A binder for this site on the IPT/TIG domain of human Plexin-A2 faced a mixed chemical problem. The surface consisted mostly of loops, with hydrophobic side chains lying among acidic ones, so covering the former meant finding partners for the latter or leaving them access to water.

Target sequence: PQITEILTVSGPPEGGTRVTIHGVNLGLDFSEIAHHVQVAGVPCTPLPGEYIIAEQIVCEMGHALVGTTSGPVRLCIGECKPEFMTKSHQQYTF

Starting minibinder, 86 residues: SKLERLEKIARRLYSEAYRIYREEKSRKEFERVFNEFRKRYKEFEEAVEKHKNSEKERRYVRIIGYAINMIPYLAKRIEEREKAAQ

Co-folded model of the target and the binder:
């Protein structure tokens, strides 16, 4: 899997921002990624209606703890074996 | 339909490939799955190309495309794993 682009690269620490993750080989079924997306170390909850097999994950940012600043999108697929883990080149900033 | 049948085959072949990879089995055990994949590769590729612009059939095309990408990826990983063990 590979993340090719993330869209909205910033949002408030209170959460609620929708982050769109574009990529290649981002899983075969929503269940494979439903609980496996973090943005800057903060859980980002995937939206099942916005998932596009292999190509797109849209998630809603959770609440960030005080002191959280920025970081990549990290995700893994299925059982999260090493070959199924990836991170973005782009950073997300609170 | 033929596309639906190909999607089912692609999904099955990927599931078998992933299981062999996950269970850290040998390249020999993967060979049967990969040989069937290679025999059908042209059909998979043609189906993806033929239906790539069909909104109605996009789900099937994406699933077949995933198998096209990921089965060779896993095959390469299994080969690398065996070379490192020697």
């Amino acid at each position: 899997p590979q993340i090719t682009e993330i869209l909205t690269v910033s949002g408030p620490p209170e959460g609620g921002t929708r982050v769109t993750i574009h990529g290649v080989n981002l899983g075969l079924d929503f269940s494979e990624i439903a609980h496996h997306v973090q943005v800057a170390g903060v859980p980002c909850t995937p939206l099942p209606g916005e998932y596009i097999i292999a190509e797109q994950i849209v998630c809603e940012m959770g609440h960030a703890l005080v002191g959280t600043t920025s970081g990549p999108v990290r995700l893994c697929i299925g059982e999260c074996k090493p070959e199924f883990m990836t991170k973005s080149h782009q950073q997300y900033t609170f | 339909s033929k596309l639906e049948r190909l999607e089912k085959i692609a999904r099955r072949l990927y599931s078998e490939a992933y299981r062999i990879y996950r269970e850290e089995k040998s390249r020999k055990e993967f060979e049967r799955v990969f040989n069937e994949f290679r025999k059908r590769y042209k059909e998979f590729e043609e189906a993806v190309e033929k239906h790539k612009n069909s909104e109605k059939e996009r789900r099937y095309v994406r699933i077949i495309g995933y198998a096209i990408n990921m089965i060779p990826y896993l095959a390469k990983r299994i080969e690398e794993r065996e070379k490192a063990a020697q």

All structures and changes in binding described here were predicted by computer, and none was measured at the bench.

The binder met the target with helices 1 and 3. Helix 1 reached target L28 and D29 and the loop from E79 to F84. Helix 3 lay across target N25 to L28 and I52 to E55, and also reached E83 and F84. Each variant was made from, and compared with, the best design so far, called the template.

The first variant was N69R+R77L, in helix 3. Binder N69 had packed against target N25 and hydrogen-bonded to it, while R77 had formed a salt bridge with target E83. The pair was predicted to strengthen binding and became the template. R69 kept a hydrogen bond to N25, and L77 rested against E83 without the charge pairing. Binder Y66 gained contact with target A54, while Y21 and Y73 lost their packing against E83. These shifts offered no clear explanation, and neither replacement could take sole credit.

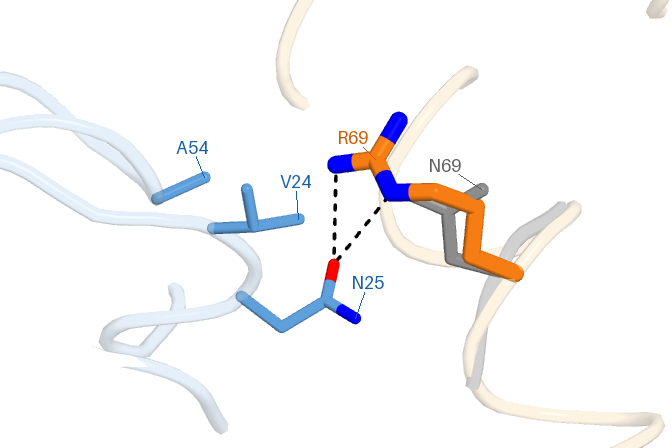
Binder N69R beside target V24, N25 and A54, with the old side chain in gray, the new one in orange and target residues in blue. These views use one predicted model apiece and draw its polar contacts as dashes; the discussion ignores those that don't recur across predictions.

In E55K+I63V, binder E55 had made no lasting contact with the target, whereas I63 had lain against target L28 and I53. Predicted affinity stayed about level, and the template was kept. K55 also stayed clear of the target, and V63 retained both hydrophobic partners. Elsewhere, binder Y18 gained a hydrogen bond to the backbone of target E79 as binder R22 lost its salt bridge to that residue, changes that may have offset each other.

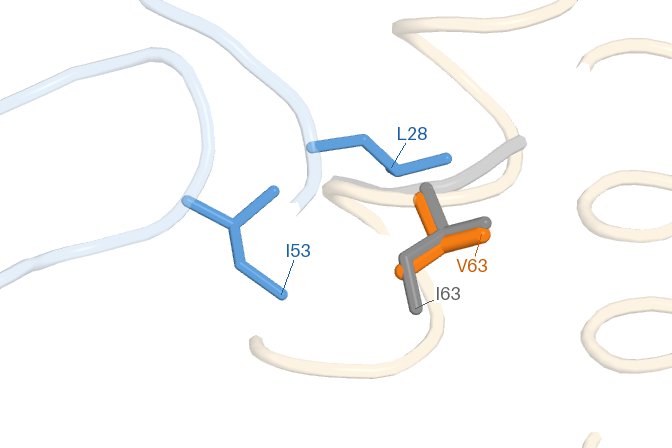
Binder I63V with target L28 and I53.

Y18L replaced a helix 1 tyrosine that had packed against target F84. This variant was expected to be a far weaker binder and was dropped. L18 only grazed target E32 and F84, and new contacts, including a salt bridge from binder R22 to target E32, did not compensate. Leucine is hydrophobic but shorter than tyrosine, with no ring or hydroxyl, so it probably could not fill the same space.

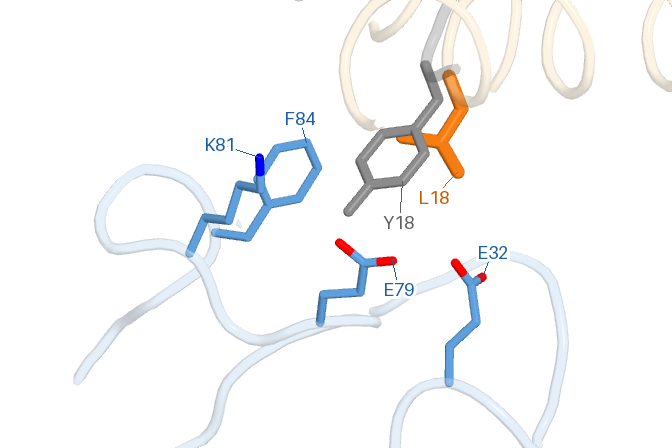
Binder Y18L among target E32, E79, K81 and F84.

V61I added a carbon at a helix 3 position with no regular target partner. Predicted binding was essentially unchanged, so valine stayed. I61 found no partner either, which probably explained why this conservative replacement mattered so little.

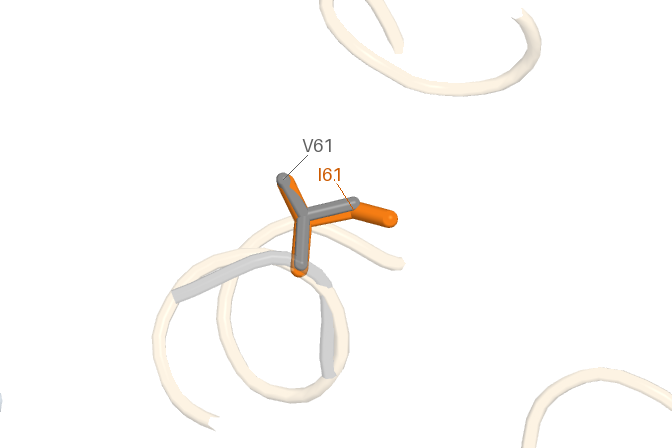
Binder V61I, with no target residue near enough to be drawn.

S15Y changed a helix 1 serine that had likewise made no lasting target contact. Predicted affinity rose slightly, and Y15 entered the template. The tyrosine packed against target L28 and E32 and hydrogen-bonded to D29 and E32. Binder Y18 gained a bond to the backbone of target E79, although R59 and R62 lost some packing. Tyrosine apparently spanned a gap that serine could not, offering a ring to the leucine and a hydroxyl to its acidic neighbours.

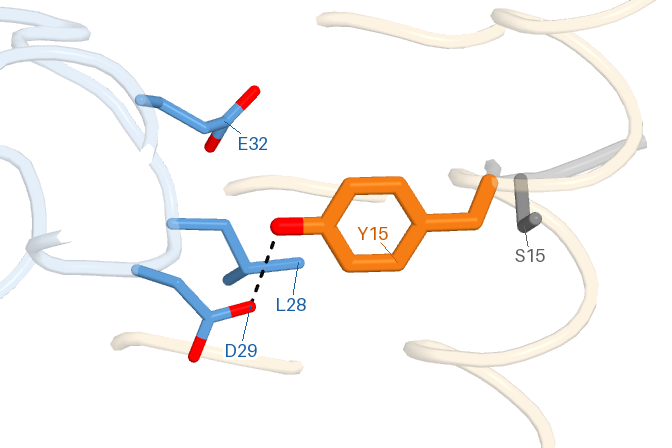
Binder S15Y with target L28, D29 and E32.

R69N restored the starting asparagine where arginine had hydrogen-bonded to target N25. The reversal was expected to hurt slightly, so R69 remained. N69 both bonded to N25 and packed against it, but binder Y15 lost its contacts with target E32, and Y18 lost its backbone bond to target E79. Arginine's small advantage may therefore have come from how the whole binder sat on the target.

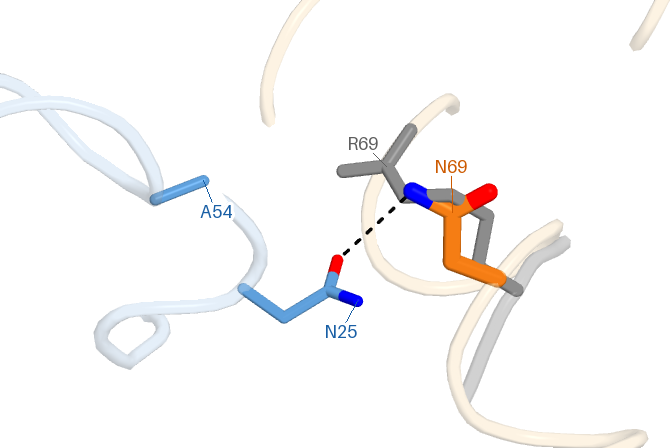
Binder R69N beside target N25 and A54.

R22Y+Y73R altered both contacting helices. Binder R22 had formed a salt bridge with target E79, and Y73 had bonded to the backbone of target E83 and touched F84. The variant was predicted to bind far more weakly and was set aside. It could not be placed reliably on the target, leaving its contacts unknown. Disturbing two attachments to the same loop was a plausible cause, but their shares could not be separated.

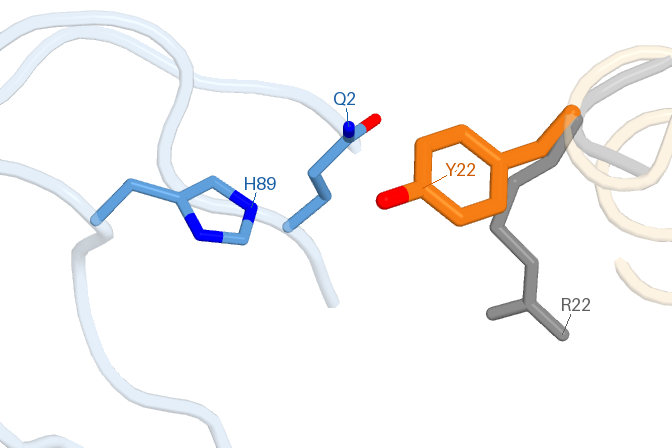
Binder R22Y, with the old binder laid onto the new pose and target Q2 and H89 drawn.

I63V, now on its own, shortened the side chain lying against target L28 and I53. It was predicted to bind slightly more tightly and was carried forward. V63 kept L28 and let go of I53, so the contacts did not explain the gain. The earlier neutral result had included E55K and lacked Y15, and either difference might have mattered for so small an effect.

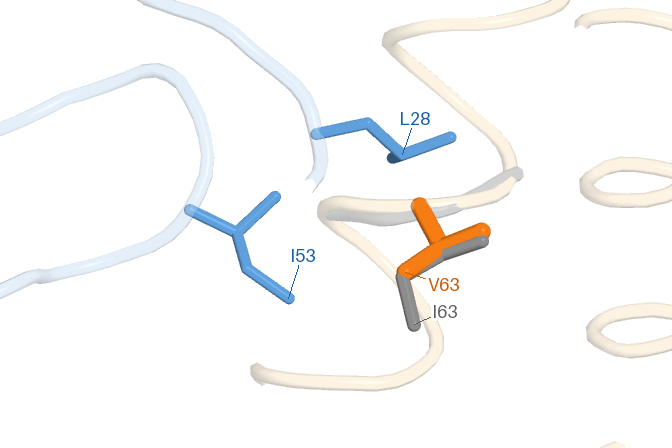
The single replacement I63V beside target L28 and I53.

L77A trimmed the binder leucine that rested against target E83. The replacement was expected to help slightly and joined the template. A77 still touched E83, and binder Y21 and Y73 regained their packing against it, while Y73 lost contact with target F84. A smaller side chain may have let the two tyrosines settle around the glutamate.

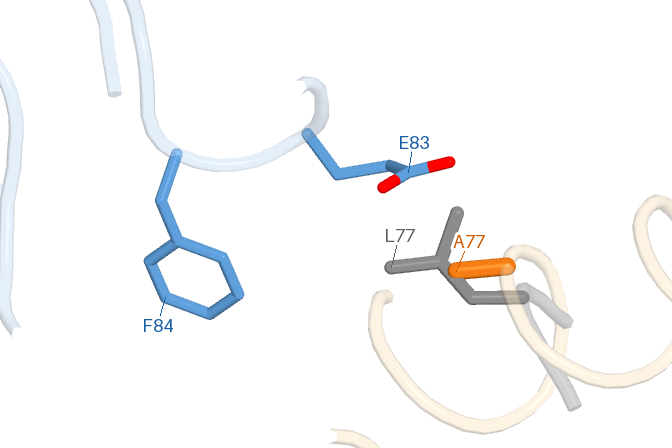
Binder L77A with target E83 and F84.

Y14H+R62I replaced a tyrosine that had covered target L28 and an arginine that had lain along target I52 and I53 while pairing with target E55. Predicted affinity fell steeply, and the template stood. No trustworthy arrangement of the complex emerged. Histidine is smaller and more polar than tyrosine, and isoleucine cannot form a salt bridge, so either or both could have been responsible.

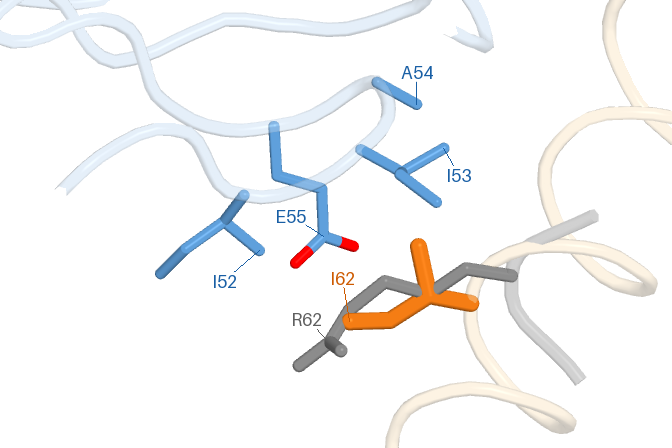
Binder R62I with target I52, I53, A54 and E55.

R22M put an uncharged, flexible side chain in place of the arginine paired with target E79. It was predicted to weaken binding and was not kept. M22 packed against target E79, K81 and F84, but the salt bridge was gone, and binder R11 and Y15 lost their polar links to target D29. Broader packing seemed a poor exchange for these charge and hydrogen-bond pairings.

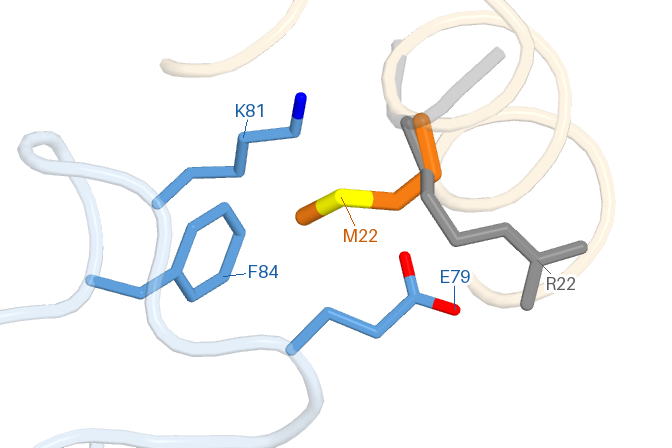
Binder R22M among target E79, K81 and F84.

R62W exchanged the arginine contacting target I52, I53 and E55 for a large aromatic residue. The result was expected to be a much weaker binder, so R62 stayed. The modelled placement was too uncertain for contacts to be read. Arginine probably suited this spot because its flexible stem could lie on the isoleucines while its charged tip met the glutamate, a combination tryptophan cannot supply.

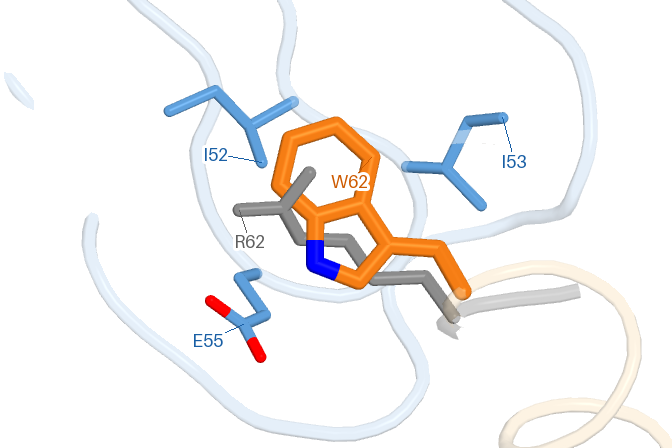
Binder R62W with target I52, I53 and E55.

R59I changed another helix 3 arginine, which in this template packed against target I53. Predicted affinity probably fell, and the replacement was left out. I59 still touched I53, but hydrogen bonds from binder Y15 to target E32 and from binder Y18 to target E79 disappeared. Any penalty may have arisen indirectly, through a small shift of helix 1 against the target.

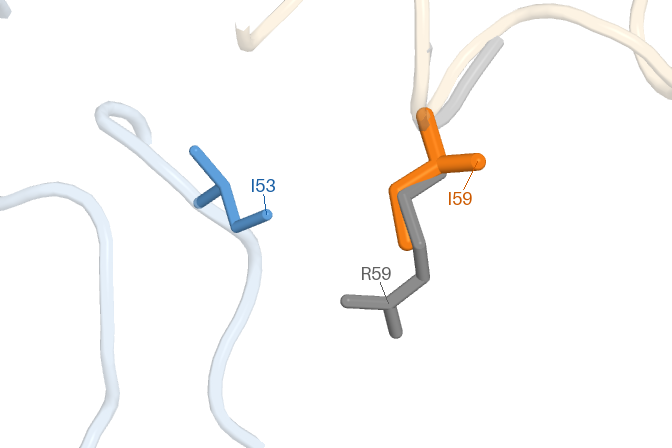
Binder R59I beside target I53.

Y15R+Y18L replaced two helix 1 tyrosines. Y15 had engaged target L28, D29 and E32, while Y18 had bonded to target E79 and packed against F84. The pair was predicted to weaken binding greatly and was discarded. Its position on the target could not be established. Y18L had already been very costly in an earlier template and might have sufficed here, so the effect of Y15R remained unknown.

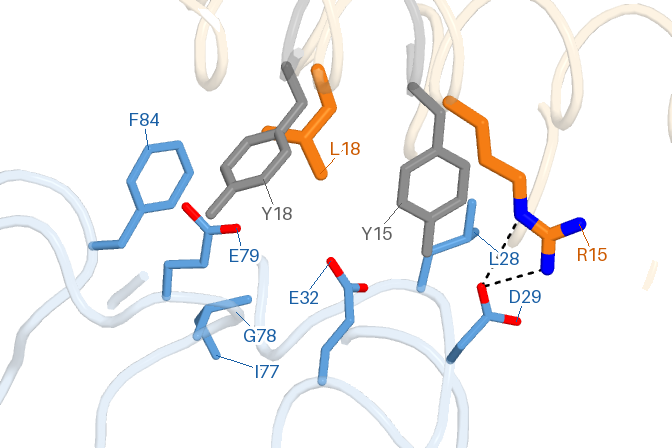
Binder Y15R+Y18L with target L28, D29, E32, I77, G78, E79 and F84.

R12K+Y15L combined a replacement at a position without a regular target partner with one at the tyrosine touching target L28, D29 and E32. It was expected to hurt, though with some doubt, and the template was retained. K12 made no lasting contact, L15 only brushed L28, and binder R11 lost its packing against that leucine. The missing reach and hydrogen bonds of tyrosine were the likelier cause, although neither replacement was tested alone.

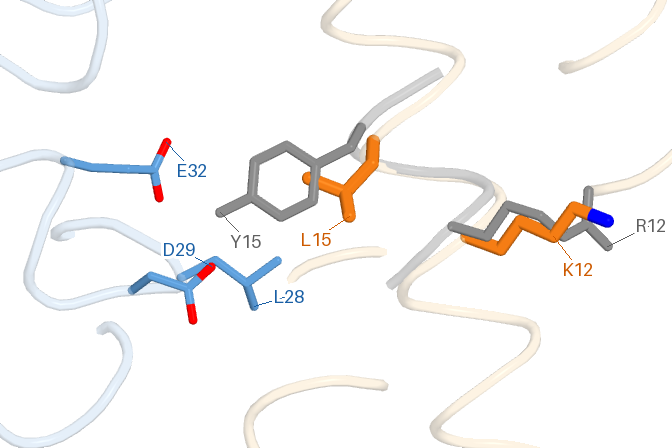
Binder R12K+Y15L with target L28, D29 and E32.

The best design overall was thus the template produced by L77A, which differed from the start by S15Y+I63V+N69R+R77A. It was predicted to bind far more tightly than the starting design, and its interface was modelled with confidence.

Final sequence: SKLERLEKIARRLYYEAYRIYREEKSRKEFERVFNEFRKRYKEFEEAVEKHKNSEKERRYVRVIGYAIRMIPYLAKAIEEREKAAQ

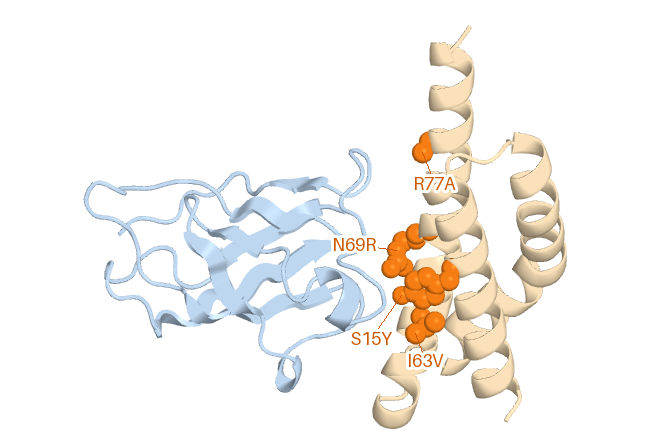
The whole final complex, with the target in pale blue, the binder in pale orange and side chains that differ from the start as orange spheres.

Against this target, the predictions favored side chains that combined packing with a polar interaction. On binder helix 1, that meant tyrosine at 15 for target L28, D29 and E32, tyrosine at 18 for target E79 and F84, and arginine at 22 for the charge of E79. On helix 3, it meant arginine at 62 across target I52, I53 and E55. Smaller preferences ran to valine at 63, arginine at 69 and alanine at 77, and arginine was probably preferable at 59. Binder R11, Y14, Y21, E24, Y66, M70, Y73 and L74 completed the modelled interface, though none was varied alone. The predictions argued against leucine at 18 and probably at 15, and against giving up the salt bridges at 22 and 62 for hydrophobic bulk.